# A minibinder for a CdiI immunity protein domain

Our target is a CdiI immunity protein domain-containing protein.

Target sequence: MPVQKYKKYYTLMFDQNKELFDHFAKIHHGYQADPSAWSDQFHQVGQDIKDVMRDWERRLCSGTERGHYAQYSSKLAEKFWLEIKQEFPLIDEVGLIKKQLAHSRLLKK

Starting binder: GNKRKPVLAELPDGEFIVERFDASATPDEIEEMIAKEYGVNPDDVDIYGEWPPNATLEEILEDLKAVYGDDEDIDLPKIKKLVKEVKNQ

A model of the two together, with the target as the first chain:
């Protein structure tokens, strides 16, 4: 059944990176339940995940950043990230505590 | 005077349309108008771009090629046909 492009891109992103996303889904679930126990994996693997997500966002919005299209690319990107956040609601937390994580790693050493 | 701009949008079923709207119409107003016309939820209408009322057919076709020329998920020949129809109005 035909679907809007941003939903198709979300599905293709998952399908083409299935092992990585399945791996991160487990890490994300663990982080939701126990952030301190999963923080290192969440931020490390989460960085790789966000790079893939940004690449697919770029593909989705390709060209819409130019001239007469720019005002619409952000709305399309927002819908794409809303699809992502339904599966990964804490995705925006990836990288936000790198400074505190780095400090925490020094304390553990 | 009255000026109308061509707008490219995607409907919830993935079909693309090109239609003219008042140049002063906002993205939200255009989504609402398209939603009313096609009987769909405005939140499910995706606008992909607009051109000023004075954009020539050639300028629009060049922009489409530059923006979507390598995009296999957009039926560019169909969109170009829709733009030609709108510009001939």
């Amino acid at each position: 059944m035909p679907v809007q492009k941003y939903k198709k891109y979300y599905t293709l992103m998952f399908d083409q990176n299935k092992e990585l996303f399945d791996h991160f889904a487990k890490i994300h679930h663990g982080y939701q339940a126990d952030p301190s126990a999963w923080s290192d994996q969440f931020h490390q693997v989460g960085q790789d995940i966000k790079d893939v997500m940004r690449d697919w966002e770029r593909r989705l919005c390709s060209g819409t950043e130019r001239g007469h299209y720019a005002q619409y690319s952000s709305k399309l990107a927002e819908k794409f990230w809303l699809e992502i956040k339904q599966e990964f609601p804490l995705i925006d937390e990836v990288g936000l505590i790198k400074k505190q994580l780095a400090h925490s790693r020094l304390l553990k050493k | 005077g009255n000026k109308r701009k061509p707008v490219l949008a995607e409907l919830p079923d993935g079909e693309f349309i090109v239609e003219r709207f008042d140049a002063s119409a906002t993205p939200d107003e255009i989504e609402e108008m398209i939603a009313k016309e096609y009987g769909v939820n405005p939140d499910d209408v995706d606008i992909y771009g607009e051109w000023p009322p004075n954009a020539t057919l050639e300028e629009i076709l060049e922009d489409l090629k530059a923006v979507y020329g390598d995009d296999e998920d957009i039926d560019l020949p169909k969109i170009k046909k829709l733009v030609k129809e709108v510009k001939n109005q």

Every structure and every verdict on binding here comes from computation, not experiment.

## Helix 2 and the central strands

Round 1 makes the mutation E59->Q in the binder's second helix, where the glutamate has no steady contact with the target. The predicted effect is positive, and this becomes our working design. The glutamine has no steady partner either, so the contacts leave the gain unexplained.

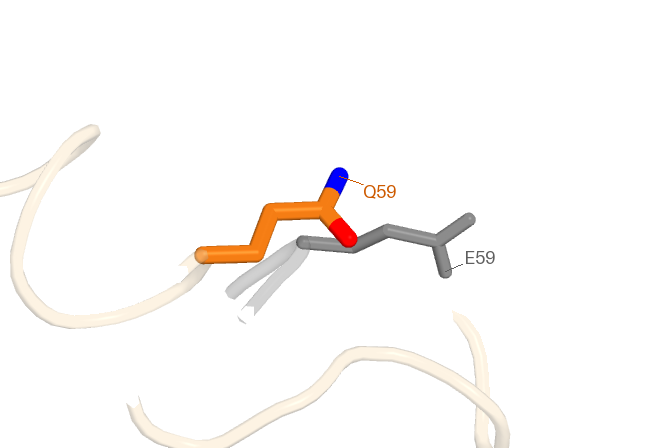
E59->Q, with the old side chain gray and the new one orange; target residues, blue in these close-ups, are too distant to appear here. These views use one predicted model apiece and draw its polar contacts as dashes; the text counts only contacts that most of the models share.

Round 2 combines F16->L, D46->F and E50->R. The binder's F16 grazes target K5, D46 lies against target L76 and forms a salt bridge with K79, and E50 hydrogen-bonds to target Q71 and Y72 while resting on the latter. The variant scores far below the working design, and we drop it. No reliable pose emerges, so we cannot say which mutation is responsible.

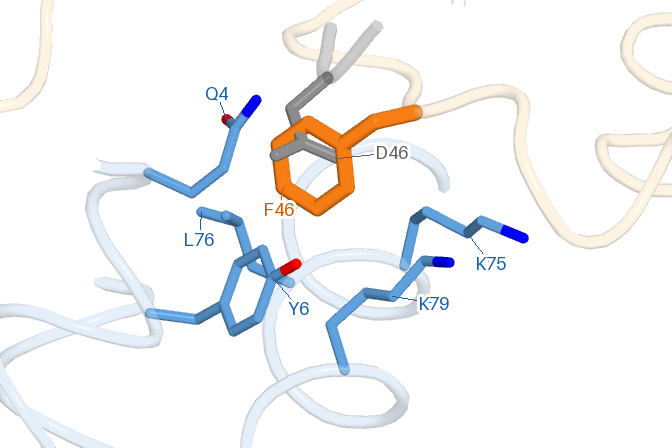
D46->F beside target Q4, Y6, K75, L76 and K79.

Round 3 changes neighbors in strand 3, with D46->I and I47->E. The aspartate again starts against target L76 and K79, and the isoleucine against target Y72. This pair is predicted to boost binding greatly, and we carry both forward. Binder I46 now nestles among target Y6, K75, L76 and K79, while E47 hydrogen-bonds to target S73 through backbone and side chain. Lysine has a long hydrocarbon stem, so filling this greasy patch may be worth more than the salt bridge, though the two mutations share the credit.

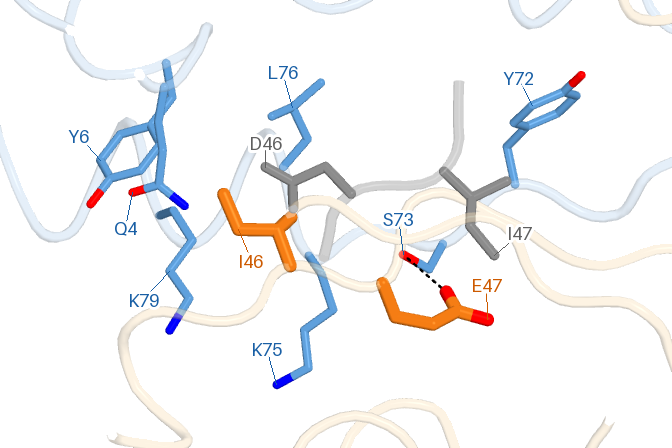
D46->I and I47->E with target Y6, Y72, S73, K75, L76 and K79.

Round 4 tries E50->R alone, at a position whose backbone now pairs with that of target Q71. It is expected to hurt, so the glutamate stays. The backbone bond survives, but binder D28 loses its salt bridge to target K75, and E47 its side-chain bond to S73. Perhaps added positive charge is unwelcome near this lysine-rich surface.

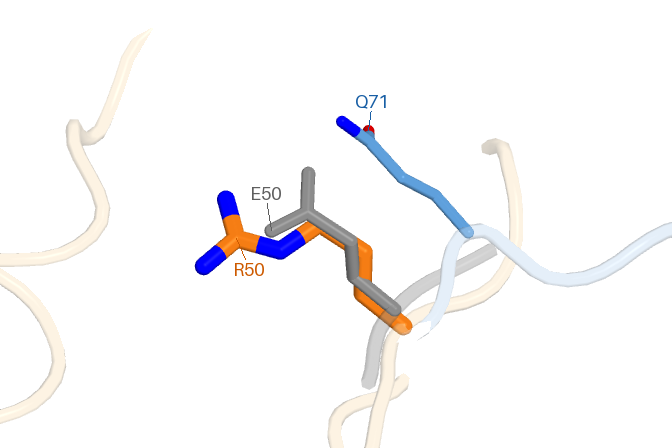
E50->R next to target Q71.

## The periphery and the strand edge

In round 5 we have K87->M, in the binder's third helix, where the lysine makes no lasting target contact. The score is essentially unchanged, and we keep the lysine. Methionine is just as uninvolved, which suggests the position matters little to the interface.

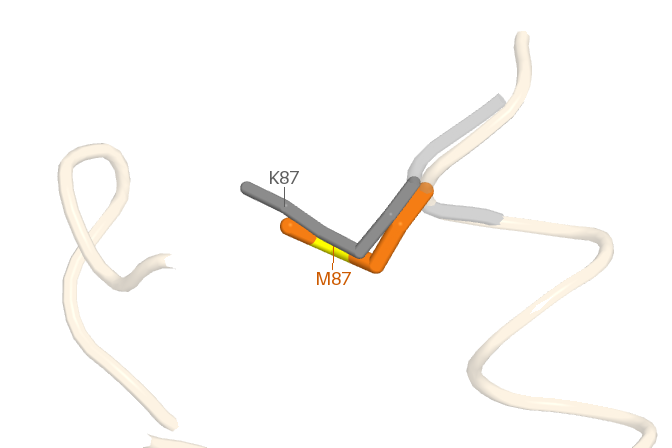
K87->M, with no target residue near enough to draw.

Round 6 pairs G14->A with D71->T. Binder G14 brushes target V3 and Q4, and binder D71 forms a salt bridge with target K5. The predicted effect is strongly negative, and neither is kept. The complex has no dependable pose. Losing the charge pair could be the cause, as could crowding where the glycine was.

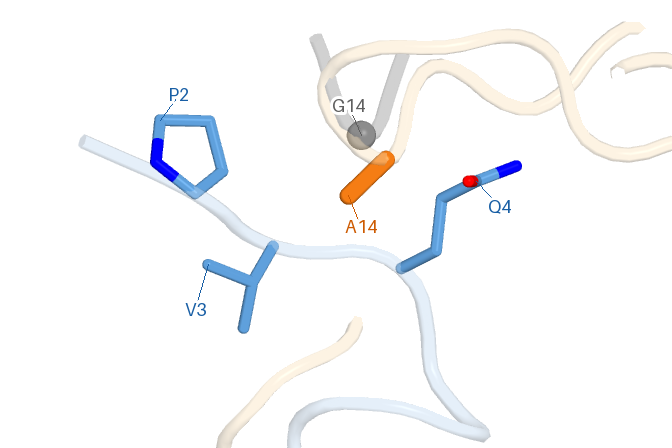
G14->A near target P2, V3 and Q4.

Round 7 brings D43->E, E47->D and Q59->I. In the working design, the backbone of D43 bonds to target K79, E47 bonds to target S73, and Q59 has come to rest on target Y69. The result is inferior by the score and is set aside. E43 keeps its bond, D47 shifts to target Y72, and I59 to target H68. Binder residues 48 and 50 lose their backbone pairing with target S73 and Q71, so a displaced strand edge is a plausible cost.

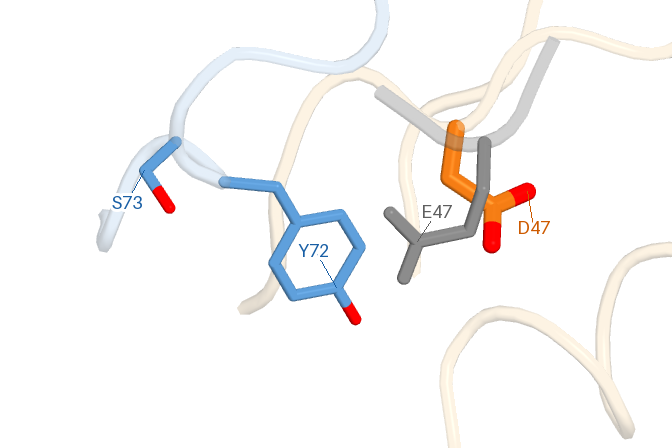
E47->D with target Y72 and S73.

For round 8, the mutations are E31->D, E47->Q and E50->I. These glutamates respectively pair with the charge of target K75, bond to target S73, and bond to the backbone of target Q71. The trio is predicted to diminish binding sharply, and we leave it behind. D31 and I50 preserve their bonds, but Q47 hardly reaches S73. Binder Y48 loses its backbone pairing, and I46 slips off target K75 and K79. Again the strand seems to have come unseated.

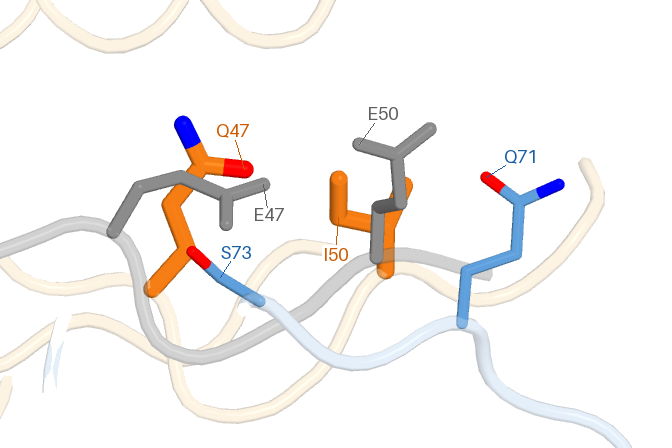
E50->I and E47->Q beside target Q71 and S73.

Round 9 applies G49->A and E50->Y. The glycine only skims target Q71, Y72 and S73, and the glutamate holds the backbone bond to Q71. This variant scores above the working design and replaces it. A49 now presses on target Y72, while Y50 keeps the bond and lies against Q71 and S73. Together they probably give the strand a snugger fit. The contacts lost in round 4 vanish here too, so their loss alone is a poor explanation for that result.

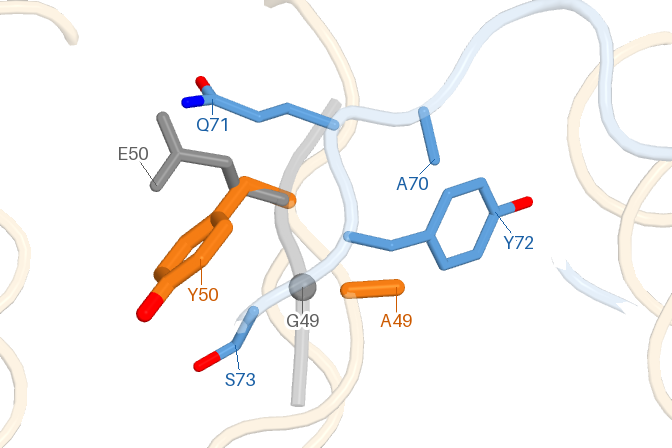
E50->Y and G49->A with target A70, Q71, Y72 and S73.

Round 10 consists of I46->D, A49->G and E72->V. Binder I46 fills the patch around target Y6 and L76, A49 touches target Y72, and binder E72 has no steady partner. These are expected to hurt badly, and we discard them. No pose is trustworthy. Undoing the nonpolar packing at 46 and 49 is a likely reason, although the valine may contribute.

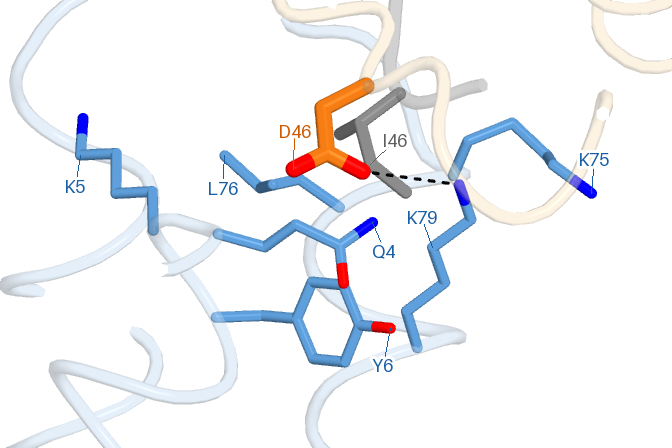
I46->D among target Y6, K75, L76 and K79.

## Helix 2 and the flanking strands

Round 11 turns to helix 2 with D63->E and V67->S. Binder D63 hydrogen-bonds to the backbone of target H68, Y69 and A70, and binder V67 sits against target G63, T64 and Y72. The predicted effect is negative, so both originals remain. E63 keeps those backbone bonds, and S67 bonds to target G63 and Y72 but no longer covers T64. New hydrogen bonds may not repay the loss of valine's nonpolar surface, though the longer acid could also matter.

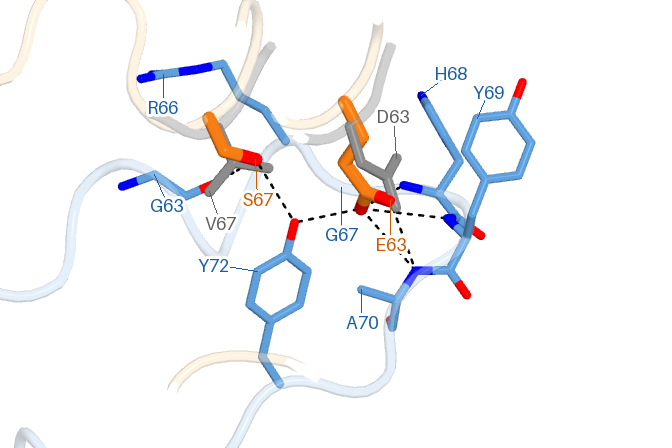
D63->E and V67->S with target G63, H68, Y69, A70 and Y72.

Round 12 introduces L11->N, I46->P and E62->W. The backbone of L11 bonds to target Q4, I46 occupies its greasy patch, and E62 lightly touches target H68 and Y69. By the score this variant is far inferior, and it goes no further. It has no convincing pose. Proline lacks a backbone NH and often disrupts strands, which makes it one suspect.

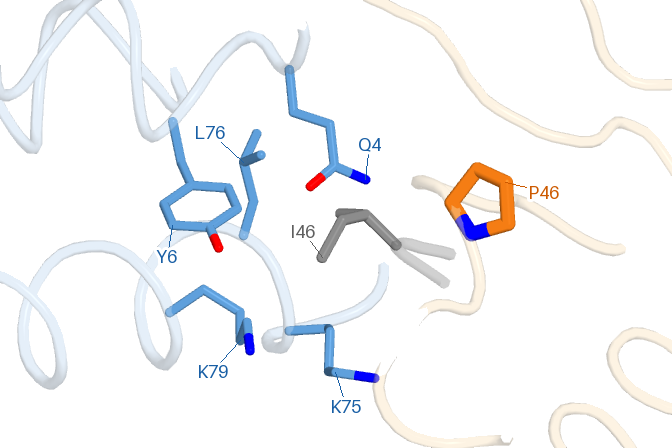
I46->P, laid onto the earlier design's pose, with target Y6, K75, L76 and K79.

Round 13 takes strand 1, with E10->R and L11->I. Binder E10 lies on target Q4 and bonds to the backbone of target K5, while L11 bonds to Q4. We get a large predicted drop in binding and retain the working design. With no reliable pose, we can only suppose that arginine suits the lysine's neighborhood poorly, or that isoleucine disturbs the strand.

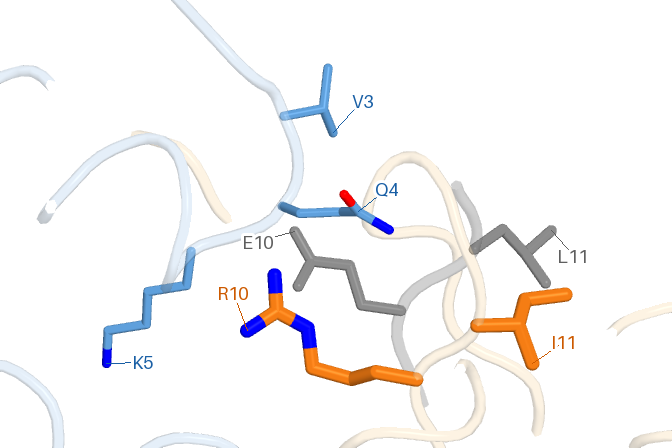
E10->R and L11->I near target V3, Q4 and K5.

Round 14 is V67->H alone, replacing the valine that touches target G63, T64 and Y72. It scores below the working design and is not adopted. The histidine bonds to the backbone of target G63 and still reaches T64, but loses Y72, and binder A66 loses its bond to target R66. Together with the serine variant, this suggests a preference for a compact nonpolar group.

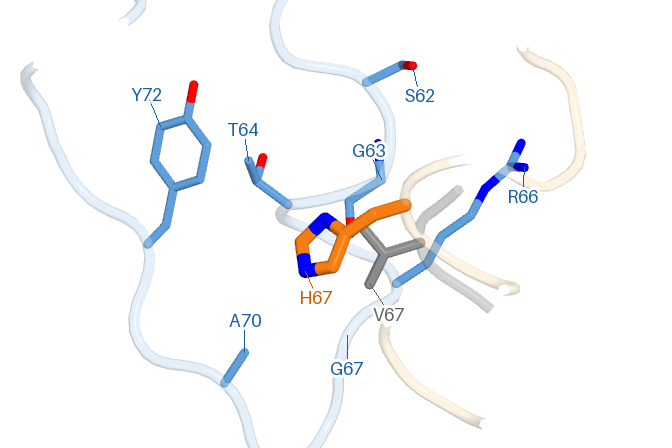
V67->H with target G63, T64, R66 and Y72.

## Around target K75 and L76

Round 15 combines E10->H, E31->Y and I46->H. E10 engages target Q4 and K5, E31 forms a salt bridge with target K75, and I46 packs between target Y6, K75, L76 and K79. The set is predicted to diminish binding severely, and we pass on it. No credible pose is found. Removing two acids and making position 46 more polar could each play a part.

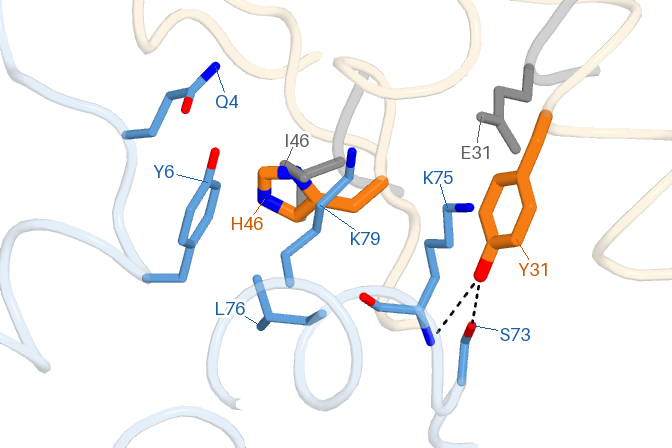
I46->H and E31->Y with target Y6, K75, L76 and K79.

Round 16 offers E31->D, K36->E and E72->P. Of these binder residues, only E31 has a steady partner, target K75. The variant is superior by the score and becomes the working design. D31 keeps the salt bridge, E36 and P72 make no lasting contact, and the backbone of binder P42 gains a bond to K75. The contacts explain little, though a more negative helix or a stiffer loop might help.

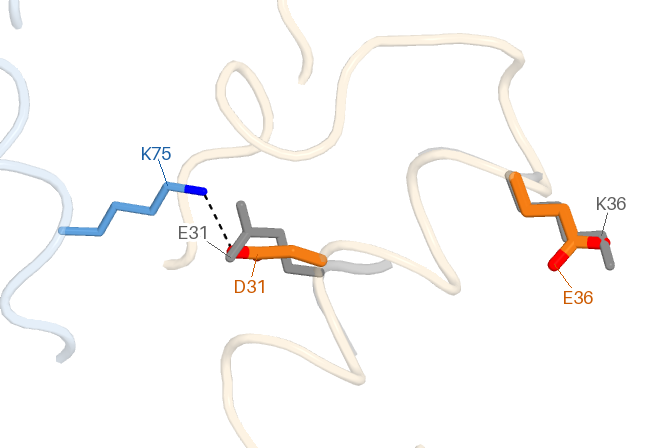
E31->D and K36->E, with target K75.

Round 17 makes V45->R, E47->Y and Q59->N. The backbones of V45 and E47 bond to target K75 and S73 respectively, and Q59 rests on target Y69. The predicted effect is heavily negative, so the working design stands. The pose is too uncertain to read, but an arginine near the target's lysines and extra bulk at 47 are both possible causes.

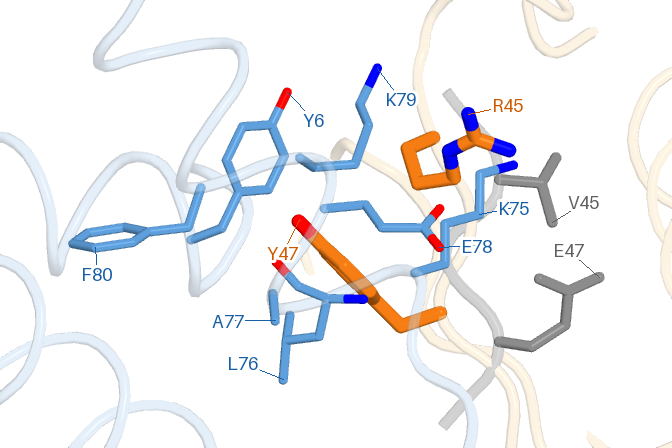
E47->Y and V45->R, laid onto the earlier design's pose, with target Y6, K75, L76 and K79.

Round 18 tests Y48->V and A66->E. Binder Y48 pairs with the backbone of target S73 and covers L76, while binder A66 touches and bonds to target R66. The pair scores far below the working design and is dropped. V48 keeps the backbone bond but no longer reaches L76, and E66 retains alanine's contacts without adding a salt bridge. Binder D73 also loses touch with target K5 and Y9. The lost aromatic packing is a likely, though not isolated, cause.

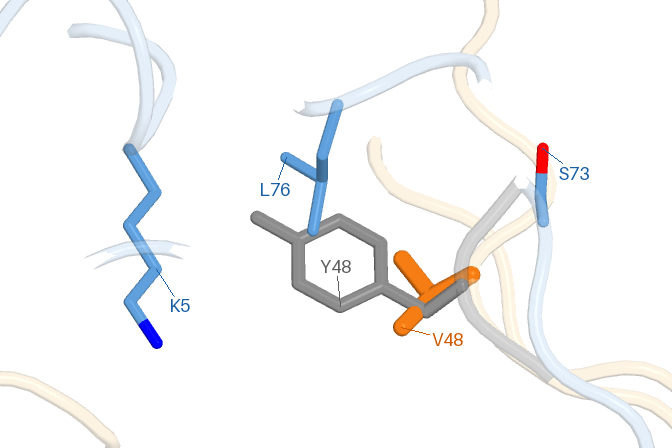
Y48->V with target K5, S73 and L76.

## The whole interface

The best design comes from round 16 and scores far above the start, with a confidently predicted interface. It carries E31->D, K36->E, D46->I, I47->E, G49->A, E50->Y, E59->Q and E72->P.

Final binder: GNKRKPVLAELPDGEFIVERFDASATPDEIDEMIAEEYGVNPDDVIEYAYWPPNATLEQILEDLKAVYGDDPDIDLPKIKKLVKEVKNQ

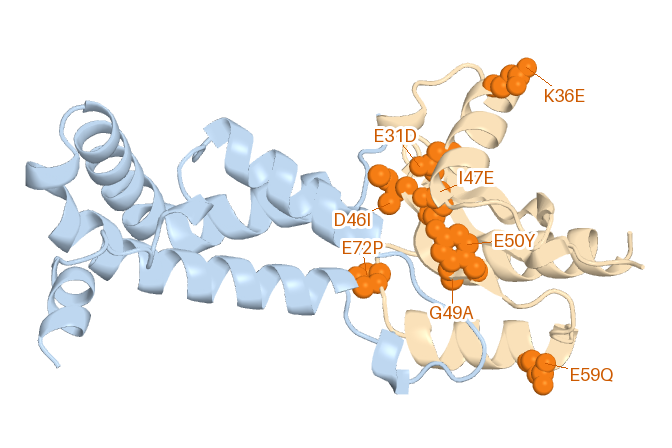
The final complex, with the target pale blue, the binder pale orange and the side chains that differ from the start as orange spheres.

So what does this target want? The predictions favor a binder strand whose backbone pairs with target Q71 and S73. Along it, they favor isoleucine at 46 against target Y6, L76 and the lysine stems, glutamate at 47 by S73, and tyrosine at 48 over L76. A small alanine at 49 meets target Y72, and an aromatic ring at 50 covers Q71.

Around that core, the favored design places acids at 31, 71 and 73 opposite target K75, K5 and K8. Its E10 and D63 bond to the target's backbone, Q59 rests on target Y69, and a compact valine at 67 fits against target G63, T64 and Y72.

The predictions discourage added arginines near the target's lysines, polar residues or proline at 46, polar replacements at 67, a smaller side chain at 48, and anything that unseats the strand. Most of these mutations come in groups, so the single-position evidence is firmest for keeping Q59 and V67 and avoiding arginine at 50.